Scientist: The target is a DUF3885 domain-containing protein from Alphaproteobacteria: MNQFQDLWARFHEGHRPIGYRLRQGGAANWVRFHSLPESKRYAETDEERGIILRRQNALAAELFASDPCWLVQTHWTTPDGVIDVADQNDPFAATRQFNLEPAFAYVDDEDEDDEDPSSWRVHAGVTRWTDRVFDELLADIAEDRAGFTLWMSEATGSVFAPYDGGVDLFLAEAEQVAALKAKYRQWLSSHASGL

The starting binder is a nanobody, numbered sequentially rather than by an antibody scheme: DVQLVESGGGVVQPGGSLRLSCVASGYSVSDFVIGWYRQAPGKEREKVAHIVNDENPHYADSAKGRFTISRDESKNTVYLQMNSLRPEDTAAYYCRAQRKLNGKKYWGQGTLVTVSS

Modelled complex:
């Protein structure tokens, strides 16, 4: 029996464990923070890479505070189950050390492919966020070199979902959204939608 | 943005051969699982073959032994070599690229293959 599948259903029933799917599906208490000034997407210098990691570690600490959380990766496969894990195409290369285990799978046929729908596999493992422990993985995500990755609090279901432009957060309470927006105002988008 | 352009279709007699090409632009073919699909008149679209990397081609039963999928990264192109063609291979053939990291799918416009005497 897979503990993560049960926890995901408890906190996020009806959503897929992918940050943009949570956002587009209307998951509660969403806020987005950008990882570079002026909403720059990709770092060009070591200083900018340092900014990304500093901001993301600070936000993760707010959600997890060294409590148990789940590191989650979701990847698709062809129907015959072959995945190119060689070189830069391996979405699990940077998470291999974290002992993720298969949690559950689903078929997503929202695409127009009526005879060859995508299969998705969710892998998850229990961990704790300590400062800088995930820097290599965060760097890969920021450079669009990793598959869909998120962390979820075991106790509250709060989600930290980094991507190549910033981080989507899904918090347990609306009061947390307001507090983080106030504390990290300079990292918010100037766009009215918050994107 | 990925664009896929197929070529190489045409009319051929049974037992003949054709080579289809799918040229990608915008991204490298190595970032995708690329496949060939076909749709005969009045039938649903079906997979013919796909290629994950040079060591992992895969074929539908109807294609095994007759068709070969391959890619040339230097030309950003995927090929379908079709030998021993039969009238039932008559269809529109479509190239599809699916991004390895996120599963997004892109389709070409198709190329027609007619096998008849």
């Amino acid at each position: 029996m897979n503990q993560f599948q049960d926890l995901w259903a408890r906190f996020h029933e009806g959503h897929r464990p992918i940050g943009y799917r949570l956002r587009q599906g209307g998951a509660a208490n969403w806020v987005r923070f950008h990882s570079l000034p002026e909403s720059k997407r990709y770092a060009e210098t070591d200083e900018e890479r340092g900014i990304i990691l500093r901001r993301q570690n600070a936000l993760a600490a707010e959600l997890f505070a060294s409590d148990p959380c789940w590191l989650v990766q979701t990847h698709w496969t062809t129907p015959d189950g072959v995945i190119d894990v060689a070189d830069q195409n391996d979405p699990f290369a940077a998470t291999r050390q974290f002992n993720l285990e298969p949690a559950f799978a689903y078929v997503d046929d929202e695409d127009e492919d009526d005879e060859d729908p995508s299969s998705w596999r969710v892998h998850a493992g229990v961990t704790r966020w300590t400062d800088r422990v995930f820097d290599e993985l965060l760097a890969d995500i920021a450079e669009d070199r990793a598959g869909f990755t998120l962390w979820m609090s075991e106790a509250t279901g709060s989600v930290f979902a980094p991507y190549d432009g910033g981080v989507d957060l899904f918090l347990a309470e609306a009061e947390q959204v307001a507090a983080l927006k106030a504390k990290y105002r300079q990292w918010l988008s100037s766009h009215a939608s918050g994107l | 943005d990925v664009q896929l352009v197929e070529s190489g279709g045409g009319v051929v007699q049974p037992g003949g051969s054709l080579r289809l090409s799918c040229v990608a632009s915008g991204y490298s073919v190595s970032d995708f699982v690329i496949g060939w699909y076909r749709q005969a008149p009045g039938k649903e679209r079906e997979k013919v073959a796909h290629i994950v990397n040079d060591e992992n081609p895969h074929y539908a039963d109807s294609a095994k032994g007759r068709f070969t999928i391959s890619r040339d990264e230097s030309k950003n192109t995927v090929y379908l070599q079709m030998n021993s063609l039969r009238p039932e291979d008559t269809a529109a053939y479509y190239c599809r690229a699916q991004r390895k990291l996120n599963g997004k799918k892109y389709w070409g416009q198709g190329t027609l293959v007619t096998v008849s005497s």

Where does it sit?

Colleague: On the target's strand residues W76 and W120 and the surrounding loops, which carry F148 and many acids, including D84, D87, D113, D116 and D144. Every structure and binding change here is computed, not measured.

Scientist: In CDR2, V52 rests against target V82 and D84. Will V52I let the binder engage more strongly?

Colleague: No, about as strongly, by prediction. Isoleucine touches target T78 and V82, apparently just trading one contact for another. The starting design remains the current lead.

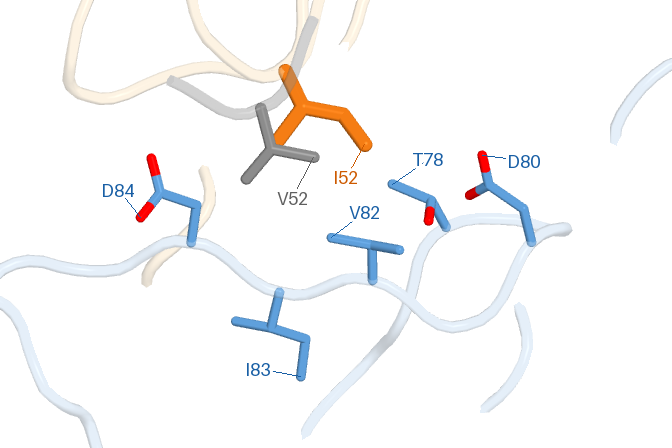
V52I near target T78, V82 and D84, with the old side chain gray, the new one orange and target residues blue. The close-ups each come from a single predicted structure, whose polar contacts are dashed; the text goes by what most predictions agree on, which may be fewer bonds.

Scientist: In CDR3, K100 pairs with target D84, touches N89 and hydrogen-bonds to W76 through its backbone, while N102 meets target F148. What would you expect from K100P+N102Y?

Colleague: Weaker binding, likely, and the model cannot place this variant reliably. Proline restricts the backbone and tyrosine adds bulk, so either could be responsible.

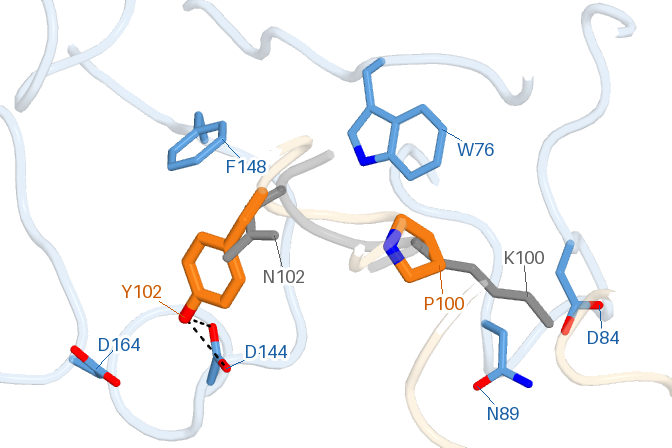
K100P+N102Y with target W76, D84, N89 and F148.

Scientist: R99 forms a salt bridge with target D144 and a backbone hydrogen bond to W76. Does R99M retain less affinity than the current lead?

Colleague: No, predicted affinity is about the same. Methionine keeps the backbone bond, and the salt bridge seems dispensable in this design.

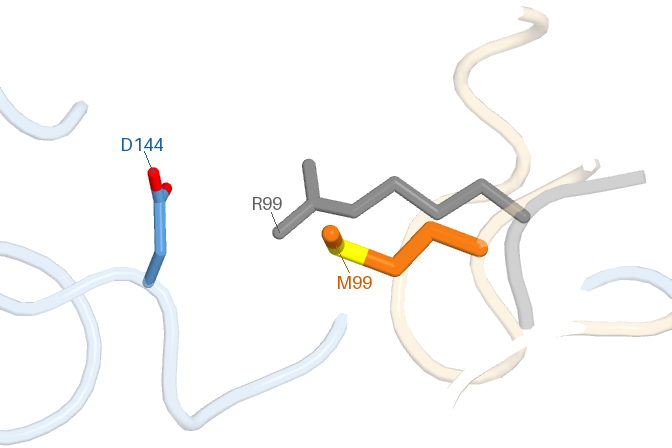
R99M beside target D144.

Scientist: Back at K100, with its contacts to target W76, D84 and N89, will K100S strengthen binding?

Colleague: No, modelled binding is about as strong. Serine only grazes those residues, suggesting that the lysine contributes little overall here.

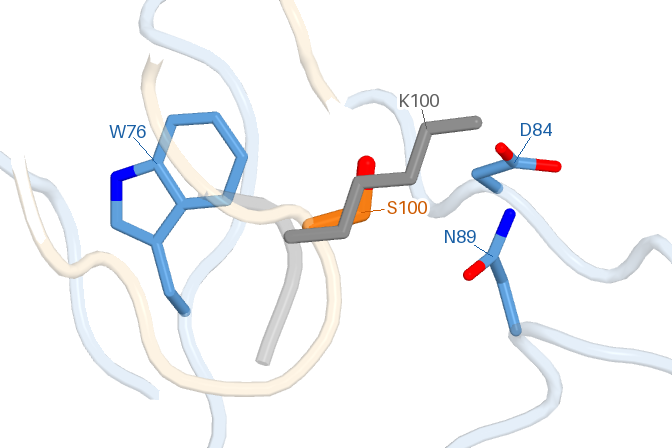
K100S with target W76, D84 and N89.

Scientist: Q98, in CDR3, lies against target W76 and hydrogen-bonds to S118. What would you expect from Q98I?

Colleague: Much stronger binding, probably, and it becomes the current lead. Isoleucine gives up the hydrogen bond but stays on W76, whose broad aromatic face likely prefers a hydrocarbon to a polar amide. CDR1 and CDR2 also resettle, gaining contacts with target D87 and P79 and leaving V82.

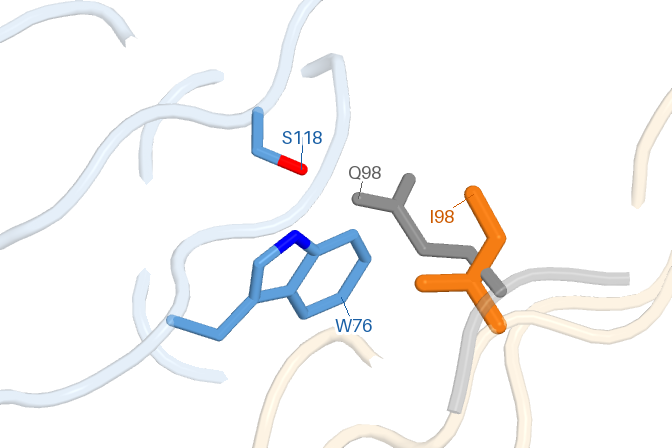
Q98I with target W76 and S118.

Scientist: S30, in CDR1, now touches target D87. Does S30K retain less affinity?

Colleague: No, the prediction is about level, so the substitution is not kept. Lysine touches D87 without forming a salt bridge, and binder E73 no longer sits near that like charge, to no evident benefit.

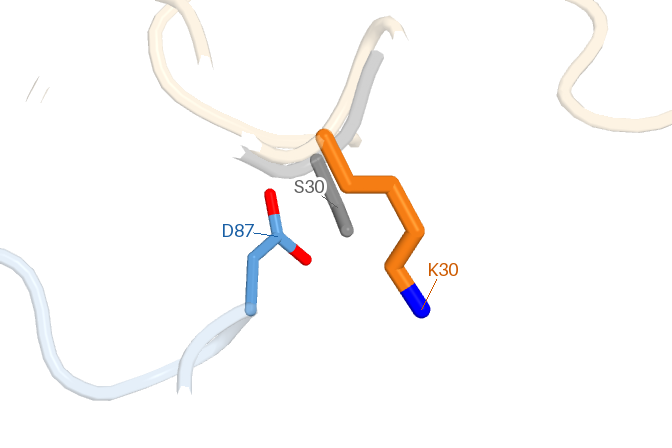
S30K beside target D87.

Scientist: V33, also in CDR1, nestles against target W76 and P79. Will V33I make the binder engage more strongly?

Colleague: No, far less strongly in the model, which finds no dependable placement. The space may be too snug for one more carbon.

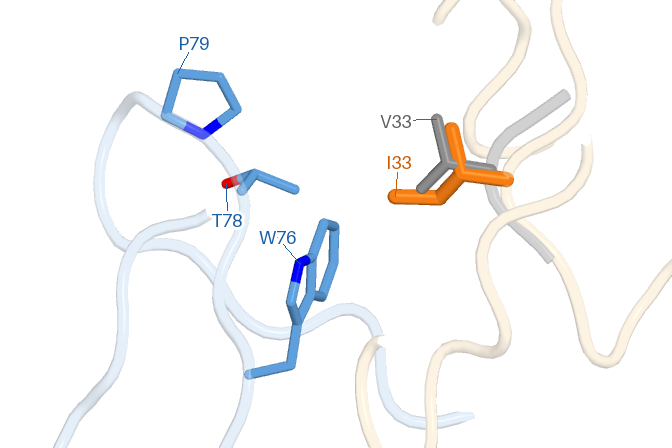
V33I with target W76, T78 and P79.

Scientist: R96, at the base of CDR3, pairs with target D116, and S30 touches D87. What about S30K+R96K?

Colleague: Expect stronger binding, probably, and both substitutions enter the current lead. K96 bridges target D113 and D116, binder Y37 and I98 gain contact with D116, and K30 still touches D87. Since S30K alone was neutral, R96K is the likelier cause, perhaps because the slimmer lysine fits between the two acids.

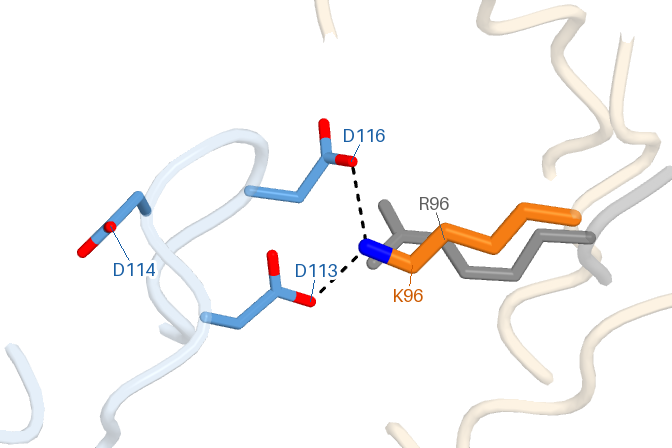
R96K with target D113, D114 and D116.

Scientist: R99 now holds target D144 by a salt bridge and a hydrogen bond to its backbone. Does R99L retain less affinity?

Colleague: Yes, far less is predicted. Leucine loses both links and merely brushes target W76. Methionine was tolerated in the starting design, so either arginine matters more in this arrangement or branched leucine fits worse than a flexible chain.

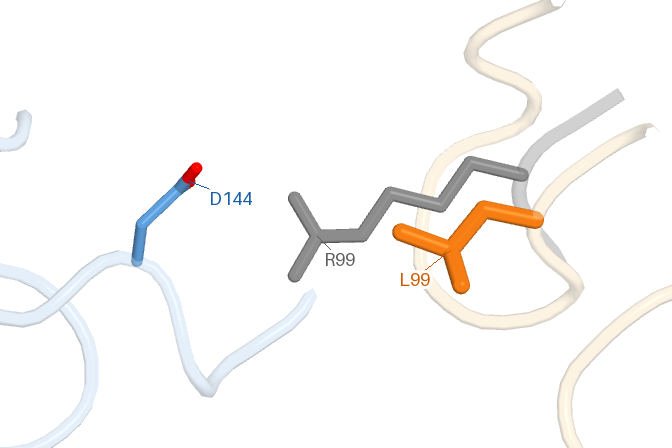
R99L beside target D144.

Scientist: N102 sits against target F148. Will N102W strengthen the interaction?

Colleague: No, computed binding is weaker. Tryptophan reaches target D144 and G147 as well, but binder L101 leaves R145 and binder N53 and N56 lose contacts. The large ring may gain its surface by displacing other parts of the binder.

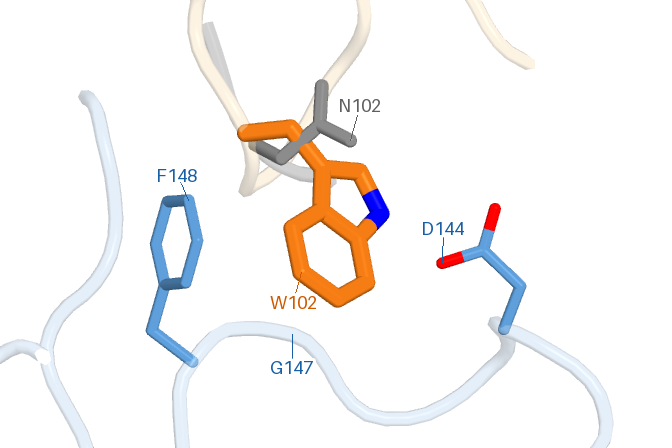
N102W with target D144, G147 and F148.

Scientist: E55, in CDR2, has no lasting contact with the target. What would you expect from E55D?

Colleague: Roughly unchanged binding, by prediction. Aspartate keeps the charge and likewise stays clear of the target.

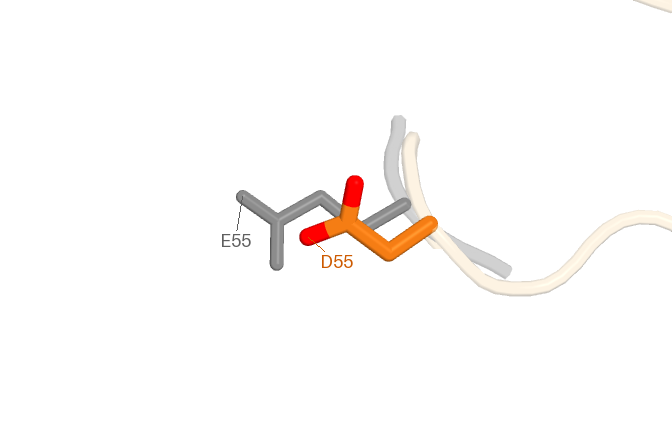
E55D, with no target residue close enough to draw.

Scientist: I98 touches target W76 and D116, while G103 in CDR3 skims W76, S118 and W120. Does I98V+G103D retain less affinity?

Colleague: Yes, far less in the model. Valine loses steady contact, aspartate presses on target W120 and F148, and the binder shifts, breaking the links from its Y37 and R45 to target D116 and E115. Lost packing, crowding or both could explain it.

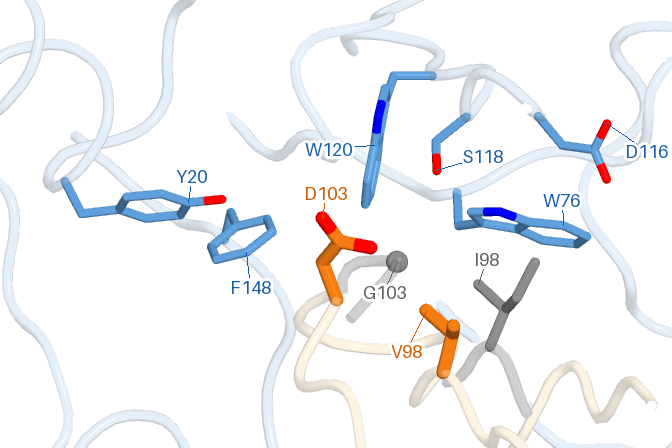
I98V+G103D with target W76, D116, W120 and F148.

Scientist: In CDR3, K105 pairs with target D111 and D113 and hydrogen-bonds to the D116 backbone, while N102 touches F148. Will N102V+K105N bind more strongly?

Colleague: No, the prediction is far weaker. Valine touches target G147 and F148, N105 holds nothing steadily, and the binder moves. Losing a positive charge beside the acidic loop is a plausible cause, though the substitutions are not separated.

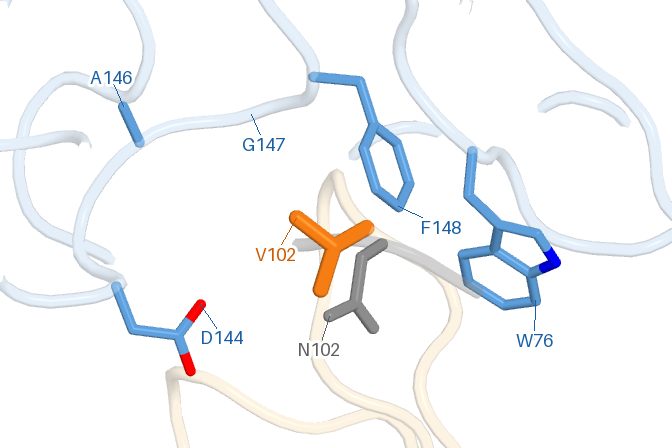
N102V with target W76, G147 and F148.

Scientist: What would you expect from G103Q alone, where glycine skims target W76, S118 and W120?

Colleague: Much weaker binding, likely. Glutamine pushes against target W76, W120 and F148, and the binder shifts, again pulling its Y37 off D116. Binder K104 gains salt bridges, but they do not compensate. With aspartate giving a similar picture, this spot probably has little room for a side chain.

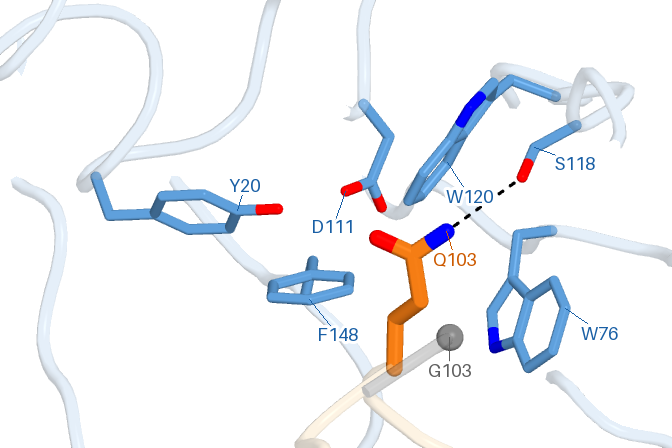
G103Q with target W76, S118, W120 and F148.

Scientist: L101, in CDR3, lies along target R145, A146 and G147, with N102 on F148. Does L101F+N102T retain less affinity?

Colleague: Yes, far less is predicted. Threonine stays on F148, but phenylalanine moves to another patch, including target H75, I83 and F92, and CDR2 loses contacts with P79, D80 and A86. That relocation may strain the fit, although threonine could share the blame.

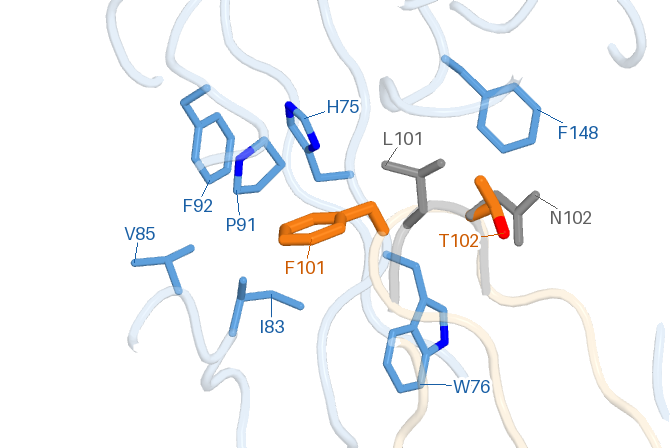
L101F+N102T with target H75, I83, F92 and F148.

Scientist: V52 now rests on target T78 and D84. Will V52G let the binder engage more strongly?

Colleague: No, far less strongly in the model. Glycine makes no steady contact, and binder H50 and N53 lose their hold on target P79 and D84. As isoleucine was tolerated earlier, some nonpolar bulk here probably supports CDR2.

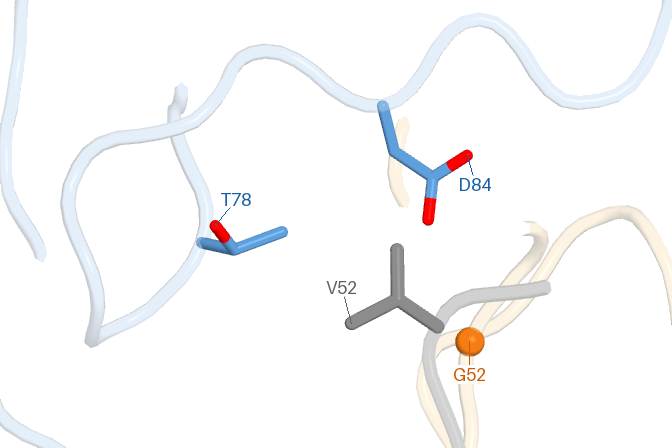
V52G with target T78 and D84.

Scientist: P57, in CDR2, has no sustained target contact. What would you expect from P57I?

Colleague: Stronger binding, probably, making this the current lead. Isoleucine stays off the target too, and binder E73 returns near the like-charged target D87, so the contacts don't explain the gain. Replacing proline might relax the backbone.

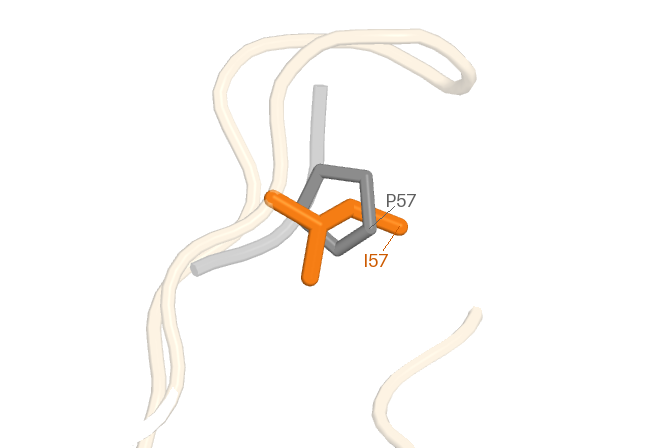
P57I, with no target residue close enough to draw.

Scientist: L101 still lies along target R145, A146 and G147. Does L101I retain less affinity?

Colleague: No, predicted affinity is about the same, and leucine stays. Isoleucine keeps R145 and A146 but loses G147, while binder K100 picks up target Q88. A similarly sized aliphatic group seems to serve equally well.

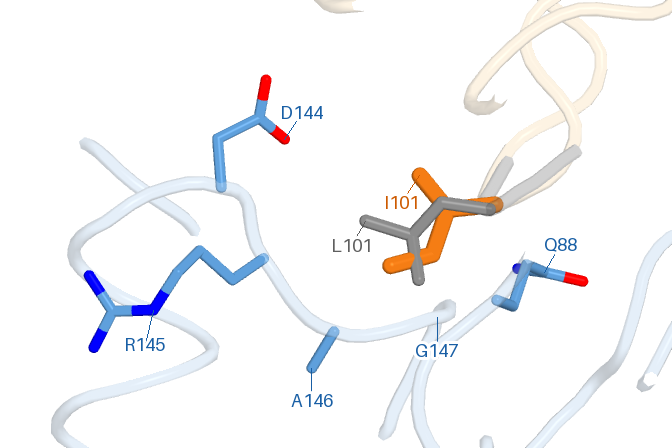
L101I with target Q88, R145, A146 and G147.

Scientist: Which design is best overall?

Colleague: The one carrying S30K+P57I+R96K+Q98I, predicted to bind far more strongly than the start, with a confidently modelled interface: DVQLVESGGGVVQPGGSLRLSCVASGYSVKDFVIGWYRQAPGKEREKVAHIVNDENIHYADSAKGRFTISRDESKNTVYLQMNSLRPEDTAAYYCKAIRKLNGKKYWGQGTLVTVSS

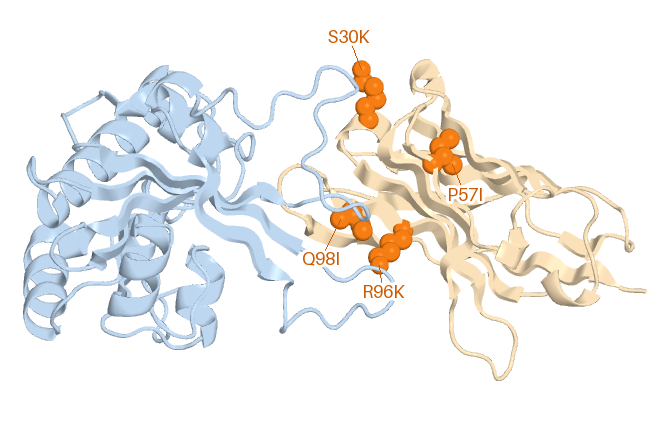
The final complex, with the target pale blue, the binder pale orange and side chains that differ from the start as orange spheres.

Scientist: So what does this target want from a binder?

Colleague: The predictions favor closely fitted nonpolar side chains around target W76, T78 and P79: isoleucine at binder position 98, valine at 33, and valine or isoleucine at 52. Around that core they favor positive charge, with binder K96 and probably K105 facing the target's acidic loop from D111 to D116, and R99 at target D144. Binder position 101 suits leucine or isoleucine, 102 is best left as asparagine among the variants tried, and 57 prefers isoleucine to proline for unclear reasons.

They argue against enlarging binder V33, stripping the side chain from V52, putting leucine at 99 or tryptophan at 102, and filling the space at G103. Extra contacts in CDR3 tend to lower predicted binding when they cost the binder its hold elsewhere.